The starting design is a 126-residue nanobody (VHH), modelled against a mostly helical surface of its target, an MmcQ/YjbR family DNA-binding protein from an Oscillospiraceae bacterium. Nothing here comes from a binding experiment: every structure and outcome is computed.

Target sequence: MTREELEIMILDRYGVRADYPFEDDLETGVFRHTGTGKWFALAMNINAQKLGKCEKMQTSVVNLKCAPEIIESLVGKEPGIYRAYHMNKLHWLTAVLSECTSDILSWLLDISYDLTRGKKKGLSH

Starting binder sequence: QVQLQESGGGLVQAGGSLRLSCAASGSIFSRNAMGWYRQAPGKEREFVAGIFPPGITVYADSVKGRFTISRDNAKNTVYLQMNSLKPEDTAVYYCAVILRAVSSTDFRRIDKDNYWGQGTQVTVSS

Co-folded model of the target and the binder:
Amino acid sequence: MTREELEIMILDRYGVRADYPFEDDLETGVFRHTGTGKWFALAMNINAQKLGKCEKMQTSVVNLKCAPEIIESLVGKEPGIYRAYHMNKLHWLTAVLSECTSDILSWLLDISYDLTRGKKKGLSH
Amino acid sequence: QVQLQESGGGLVQAGGSLRLSCAASGSIFSRNAMGWYRQAPGKEREFVAGIFPPGITVYADSVKGRFTISRDNAKNTVYLQMNSLKPEDTAVYYCAVILRAVSSTDFRRIDKDNYWGQGTQVTVSS
């Protein structure tokens, strides 16, 4: 999918638009929980060499929080999933938008959103 | 409304095999982790096996190497292949949709807010 399609998906699912907190990088968008302000997704355009690729081309990525054992199960096995760039590599992964299916991105977005939402799971109201 | 229907239980001799199936409603199946749980008479319900949407599997230590969980997303069905069955495996087996599973440890919680099947009896005679 494209960066624009990702932004539409996040808005539709979580009601959240990106903000741009980096004065020296106006293309890097952060998606935050409305209540706590915690990041659950970071969208960037990066050089593919930052992911260990040979190509010197720009690619659209999203950083998502994920459990370490799930990251280990995906990296090198699921297309488009890499160890995090620009974030903690133990708890974040980098997904290349053009290489991932929408089903995998949707699942990973839900994981990141839930991991970062705080501990209100037991509340019914 | 979410519905889970287990099948494939029955009576089998020790060392035998059974294959359990669980059919789930479409949209809930493809986005969530699925699990098998069991409850023997007089015991608490316990985790048996779990599977995430991309096919990542998790097993209880007591069944590793004997049981295999799999999913068929086209049929909205999760399976449990049970080999080398022992009398200790006798229980009611439950299928579950595990909501908001973010790690393998989430399978170990018996969360009432998950979707649960009615269960199927497995009896292993010596």
């Amino acid at each position: 999918m494209t960066r624009e399609e990702l932004e539409i998906m996040i808005l539709d699912r979580y009601g959240v638009r990106a903000d741009y907190p980096f004065e020296d990088d106006l293309e890097t968008g952060v998606f935050r929980h409305t209540g706590t302000g915690k990041w659950f997704a970071l969208a960037m355009n990066i050089n593919a060499q930052k992911l260990g690729k040979c190509e010197k081309m720009q690619t659209s990525v999203v950083n998502l929080k994920c459990a370490p054992e799930i990251i280990e199960s995906l990296v090198g096995k699921e297309p488009g999933i890499y160890r995090a760039y620009h974030m903690n590599k133990l708890h974040w992964l980098t997904a290349v938008l053009s290489e991932c299916t929408s089903d995998i991105l949707s699942w990973l977005l839900d994981i990141s959103y839930d991991l970062t939402r705080g501990k209100k799971k037991g509340l019914s109201h | 409304q979410v519905q889970l229907q287990e099948s494939g239980g029955g009576l089998v001799q020790a060392g035998g095999s059974l294959r359990l199936s669980c059919a789930a409603s479409g949209s809930i199946f493809s986005r969530n982790a699925m699990g098998w749980y069991r409850q023997a008479p007089g015991k608490e319900r316990e985790f048996v096996a779990g599977i995430f949407p991309p096919g990542i599997t998790v097993y209880a230590d007591s069944v590793k190497g004997r049981f295999t969980i799999s999913r068929d997303n086209a049929k909205n069905t999760v399976y449990l292949q049970m080999n080398s069955l022992k009398p200790e495996d006798t229980a009611v087996y439950y299928c579950a949709v595990i909501l908001r599973a973010v790690s393998s440890t989430d399978f170990r919680r018996i969360d009432k807010d998950n979707y649960w099947g009615q269960g199927t009896q497995v009896t292993v005679s010596s």

Residues are numbered sequentially along each chain, without an antibody numbering scheme. In the binder's CDR2 loop, F52, P53 and P54 gather around target W107, while I56 rests on target S73 and L74. In CDR3, R100 lies against target D114, V102 meets target I111 and L115, and S104 hydrogen-bonds to target E69. In CDR1, R31 sits near the similarly charged target R13.

A script picks each mutation and applies it to the working design, the best one so far.

Q: Binder S103 only grazes target A67, E69 and I70. Is the S103->R design predicted to bind more tightly or more loosely than the start?

A: Neither; predicted affinity is about the same. Arginine brushes the same residues, plus target L115, and its extra length appears to find no firm hold. The serine stays.

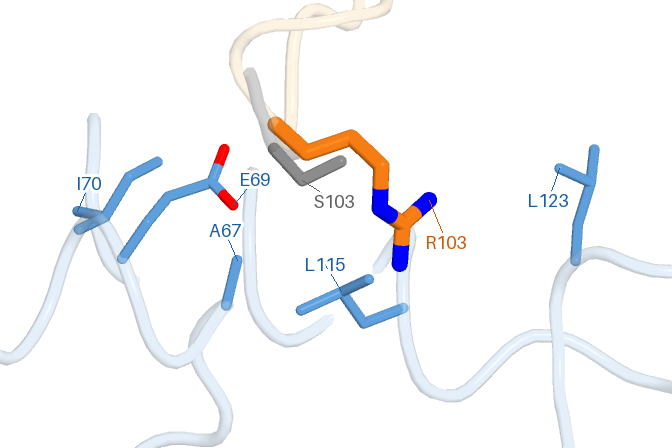
S103->R beside target A67, E69, I70, L115 and L123, with the old side chain in gray, the new one in orange and target residues in blue. Dashes in these pictures mark polar contacts in a single prediction; the discussion ignores those that don't recur across predictions.

Q: Binder V102 nestles against target I111 and L115. What is the net effect of V102->D?

A: A large loss in predicted binding. The binder no longer settles into a reliable pose, so there are no new contacts to read. A likely cause is the cost of stripping water from a charged group to set it against hydrophobic side chains. The valine stays.

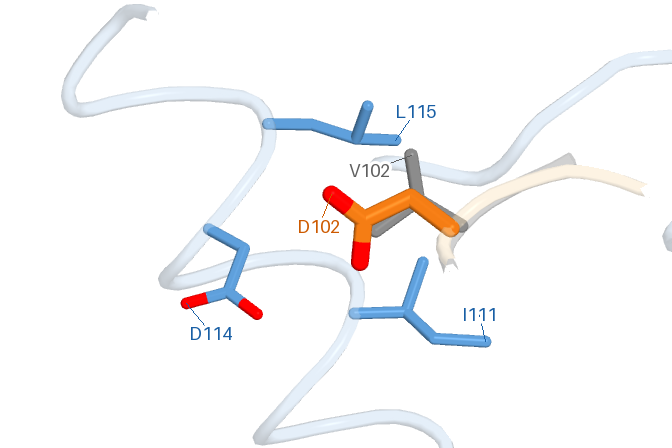
V102->D with target I111, D114 and L115.

Q: Binder N114, in CDR3, has no consistent contact with the target. How would a design carrying N114->D fare?

A: Better, by prediction, and it becomes the working design. The aspartate has no lasting target contact either, although binder I56 moves from target S73 to W107. An indirect effect on loop shape or charge is possible, but the contacts don't explain the gain.

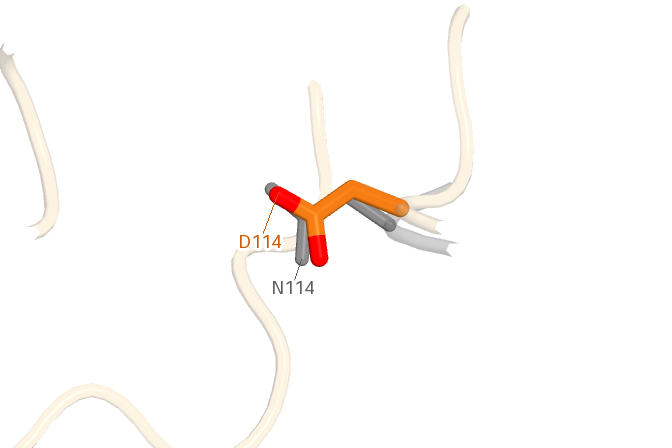
N114->D on the binder, with no target residue close enough to draw.

Q: Would V102->W, replacing the valine that touches target I111 and L115, make binding stronger?

A: No, it is predicted to weaken, and the mutation is dropped. Tryptophan lies against target D110, I111 and D114 and hydrogen-bonds to that last residue. But the pose shifts, parting binder R100 from target D114 and binder I56 from target W107. The ring is probably too big to fit without disturbing its neighbours.

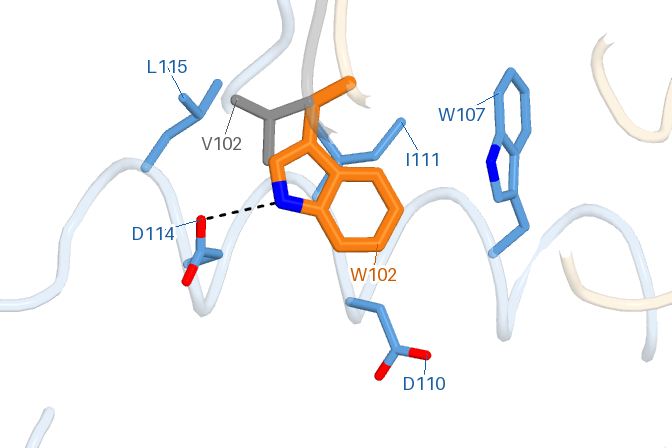
V102->W with target W107, D110, I111, D114 and L115.

Q: V102->M puts a longer, flexible side chain where valine meets target I111 and L115. Is this a tighter or a looser binder than the working design?

A: Looser, as modelled, so valine remains. Methionine contacts target D114 and L115 and leaves I111. New contacts appear elsewhere, but the losses include a salt bridge from binder R31 to target D110 and the contact of binder R100 with target D114. Being hydrophobic seems insufficient here without a compact shape.

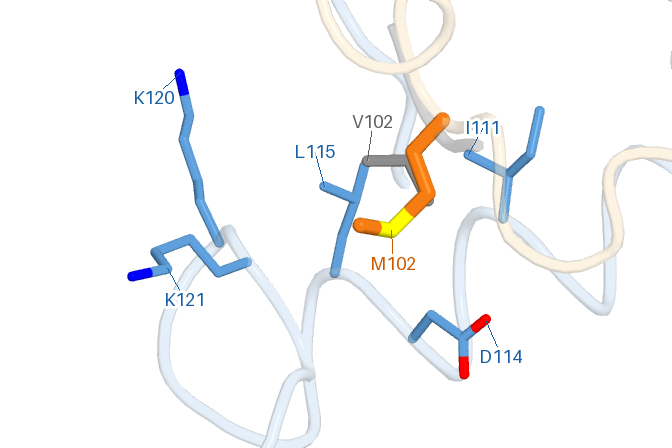
V102->M with target I111, D114, L115, K120 and K121.

Q: Binder S103 sits lightly against target A67, E69 and I70. What does S103->Y do to binding overall?

A: It brings a predicted net loss and is set aside. Tyrosine makes real contact with target A67, L115 and H125, but the binder shifts, and its R31 loses the salt bridge to target D110. Accommodating the ring may cost more than the added packing returns.

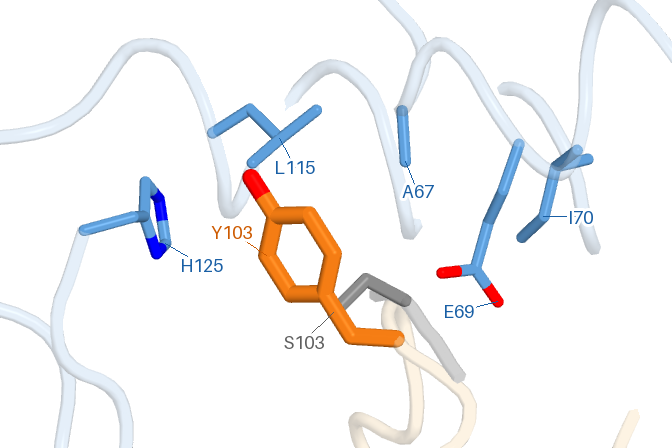
S103->Y with target A67, E69, I70, L115 and H125.

Q: Binder T105 just skims target E69. With T105->V, how would the binder compare with the working design?

A: It is expected to be on par, and threonine is retained. Valine makes the same faint contact, which suggests that the threonine hydroxyl contributes little.

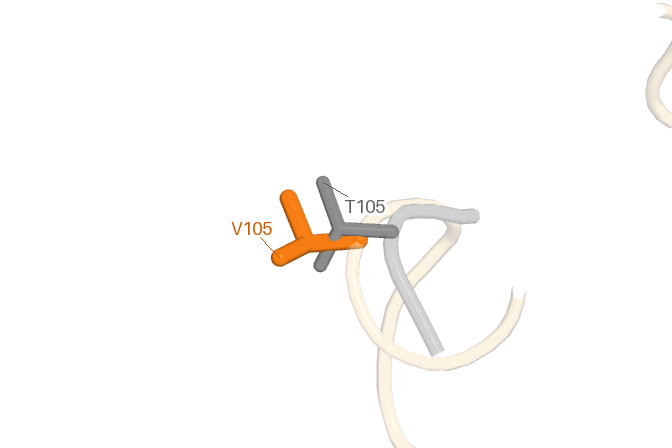
T105->V, with no target residue near enough to be shown.

Q: Binder R100 leans on target D114, close to the positive charge of target R117. Would R100->L strengthen binding?

A: No, predicted binding is far weaker, and arginine stays. No dependable pose emerges. Leucine removes a possible repulsion, but losing a long, positive side chain beside the acidic target D114 probably matters more.

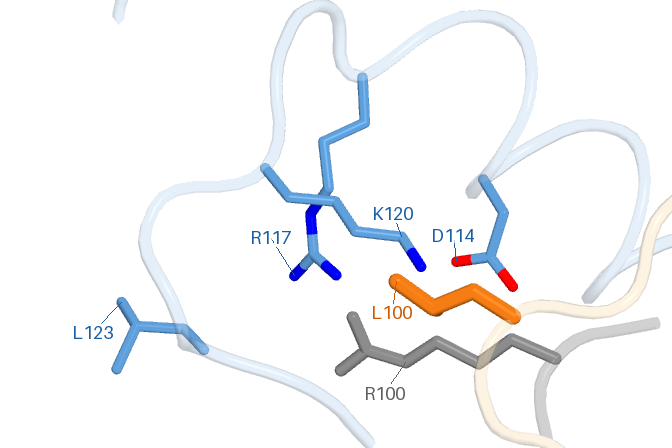
R100->L with target D114, R117, K120 and L123.

Q: Binder S104 holds target E69 through side-chain and backbone hydrogen bonds. Does S104->F make a tighter or a looser binder?

A: Tighter, by prediction, and it joins N114->D in the working design. Phenylalanine gives up the side-chain hydrogen bond, keeps the backbone one and lays its ring against target E69 and I70. Binder T105 also gains a backbone hydrogen bond to target E69. Covering more surface likely outweighs the lost hydroxyl.

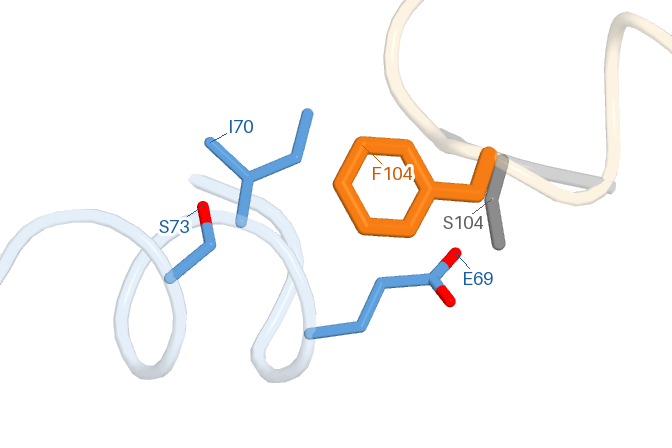
S104->F with target E69, I70 and S73.

Q: Binder R100 now lies along target D114 and R117, forming a salt bridge with the aspartate. What is the net effect of R100->S?

A: A loss in computed binding, so arginine is kept. Serine scarcely reaches target D114 and cannot form the salt bridge. Together with the leucine result, this suggests that the position benefits from reach and positive charge.

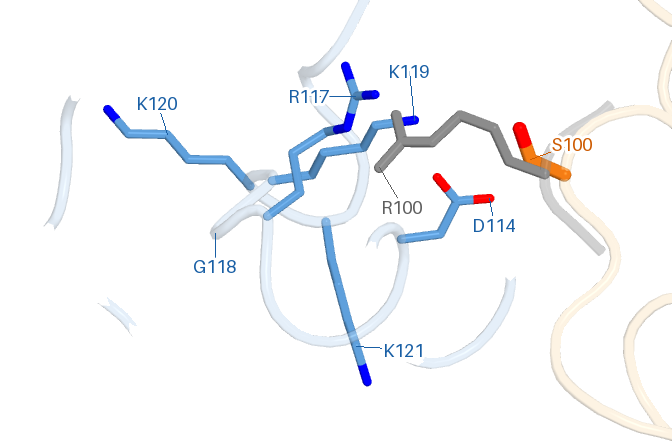
R100->S with target D114, R117, G118, K119, K120 and K121.

Q: Binder V102 still rests on target I111 and L115. How would V102->T fare against the working design?

A: About equally in the prediction, so nothing changes. Threonine preserves the contacts with target I111 and L115. It branches next to the backbone just as valine does, and that shared shape apparently makes its hydroxyl tolerable.

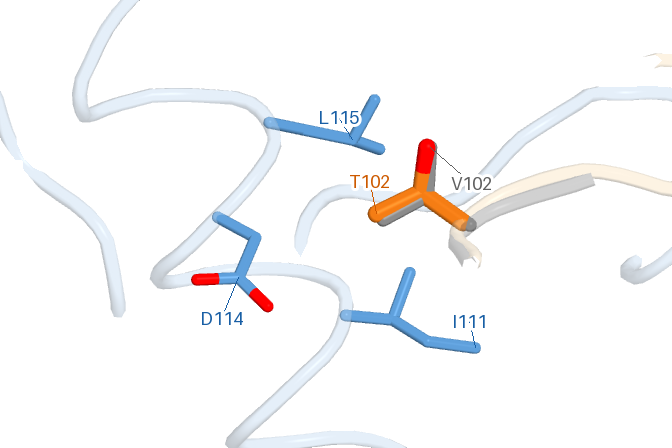
V102->T with target I111, D114 and L115.

Q: Binder D111, in CDR3, has no regular partner on the target. If the binder carried D111->S, would binding get stronger?

A: No, it is predicted to stay about the same, and the aspartate remains. Serine makes only glancing contact with target L123, so this position seems peripheral.

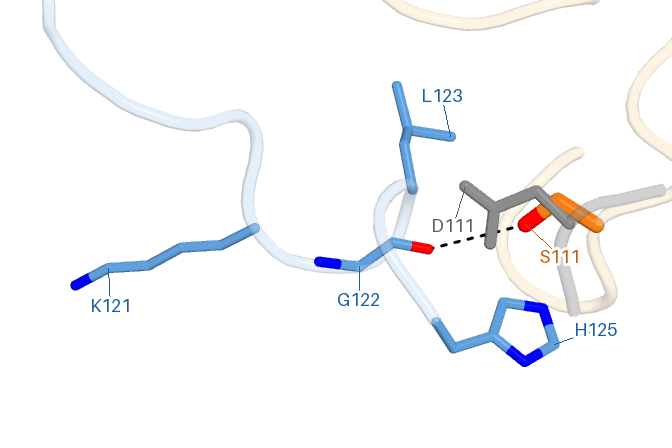
D111->S with target K121, G122, L123 and H125.

Q: Binder F52 spans target I70 and W107. Is the F52->V design tighter or looser than the working design?

A: Looser, as computed, and phenylalanine stays. Valine still touches target W107 but loses I70. It is probably too short to bridge residues on separate helices.

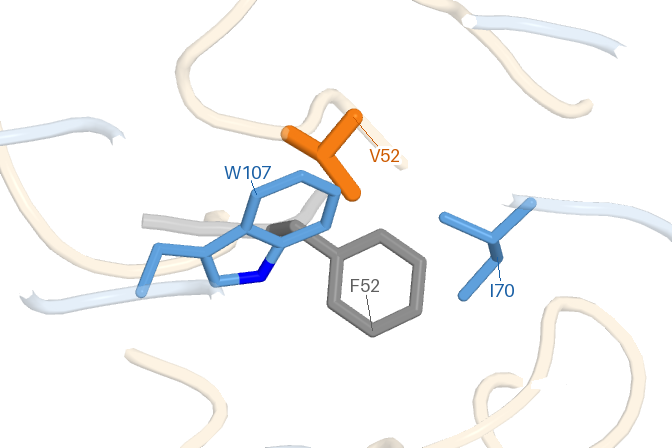
F52->V with target I70 and W107.

Q: V102->S puts a smaller, polar residue in place of the valine against target I111 and L115. What is the net effect?

A: A large predicted loss, and the mutation is discarded. Serine keeps target L115 but lets go of I111. Binder R31 also loses its salt bridge to target D110, and binder R100 comes away from target D114. Since threonine is tolerated, the missing methyl branch is a likelier cause than the hydroxyl alone.

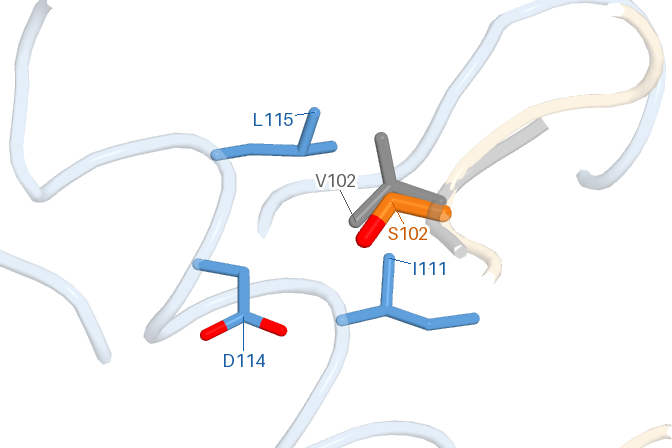
V102->S with target I111, D114 and L115.

Q: Binder A101 makes only slight contact with target I111. Were the binder to carry A101->S, how would it fare?

A: Far worse than the working design, by prediction, so alanine stays. Serine touches target I111 just as lightly, and the contacts don't account for the drop. The hydroxyl might lack a partner or disturb the loop between binder R100 and V102.

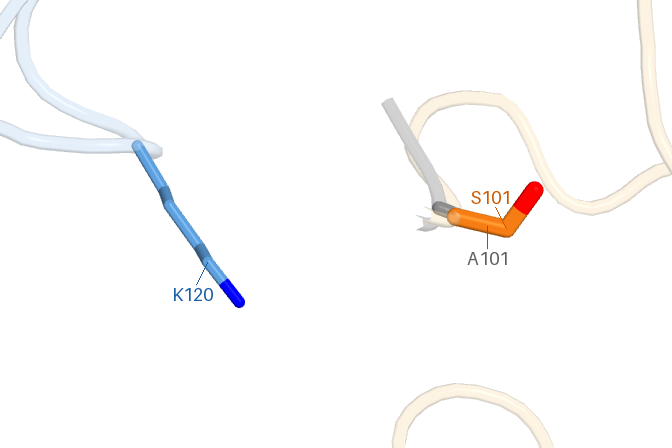
A101->S with target K120.

Q: Binder P53 sits against target W107. Would P53->F make binding stronger?

A: Yes, it is predicted to strengthen, and this becomes the working design. Phenylalanine keeps target W107 and reaches target D103, while binder R31 settles onto target S106 and W107. There are trades: binder P54 leaves target I104, binder I56 returns from target W107 to S73, and binder T105 loses its backbone hydrogen bond to target E69. Broader coverage of the helix around target W107 plausibly pays for them.

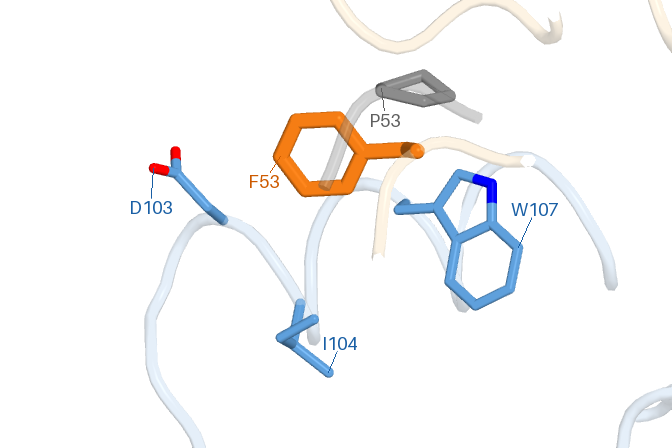
P53->F with target D103, I104 and W107.

Q: Binder F53 now covers target D103 and W107. Does F53->I give a tighter or a looser binder?

A: Much looser, as modelled, so phenylalanine is kept. Isoleucine holds target W107 but loses D103, and binder R31 lifts off target S106 and W107. Some earlier contacts of binder P54 and I56 return without making up the difference. The aromatic ring's reach and flat face seem to matter more than hydrophobicity alone.

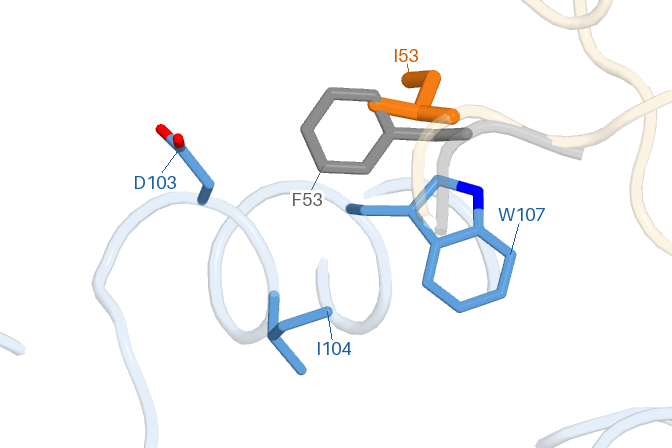
F53->I with target D103, I104 and W107.

The best design overall is P53->F + S104->F + N114->D. It is predicted to bind far better than the start, and its interface is modelled with confidence.

Final binder sequence: QVQLQESGGGLVQAGGSLRLSCAASGSIFSRNAMGWYRQAPGKEREFVAGIFFPGITVYADSVKGRFTISRDNAKNTVYLQMNSLKPEDTAVYYCAVILRAVSFTDFRRIDKDDYWGQGTQVTVSS

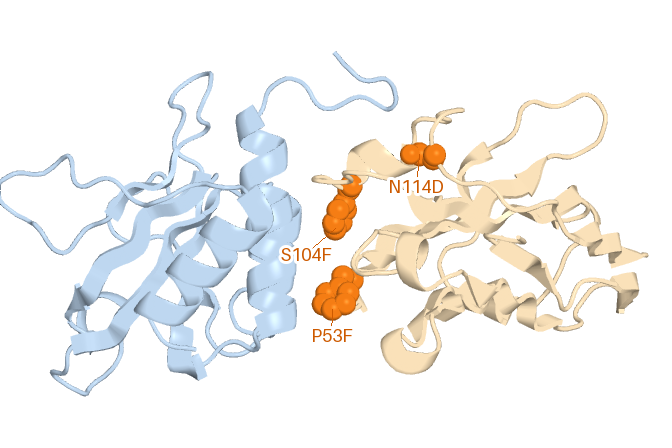
The whole final complex, with the target in pale blue, the binder in pale orange and the side chains that differ from the start as orange spheres.

For this target, the predictions favor aromatic side chains around its I70 and W107. Binder F52 bridges those residues, F53 extends from target W107 to D103, and F104 covers target E69 and I70 while keeping a backbone hydrogen bond. Binder P54 and I56 add supporting contacts, though neither is tested by mutation. Against target I111 and L115, binder position 102 does best with a compact, branched side chain, valine or threonine.

Near the target's acidic residues, the predictions favor keeping binder R100 beside target D114, and the untested binder R31 supplies a salt bridge to target D110. They also prefer alanine to serine at binder position 101 and aspartate to asparagine at binder position 114, for reasons the contacts leave open.

The changes they disfavor on the binder are a negative, oversized or unbranched residue at 102, a smaller aliphatic replacement for the ring at 52 or 53, leucine or serine at 100, and tyrosine at 103. Extra bulk appears to help where it extends the existing fit, and to hurt where it pushes the binder into a different pose.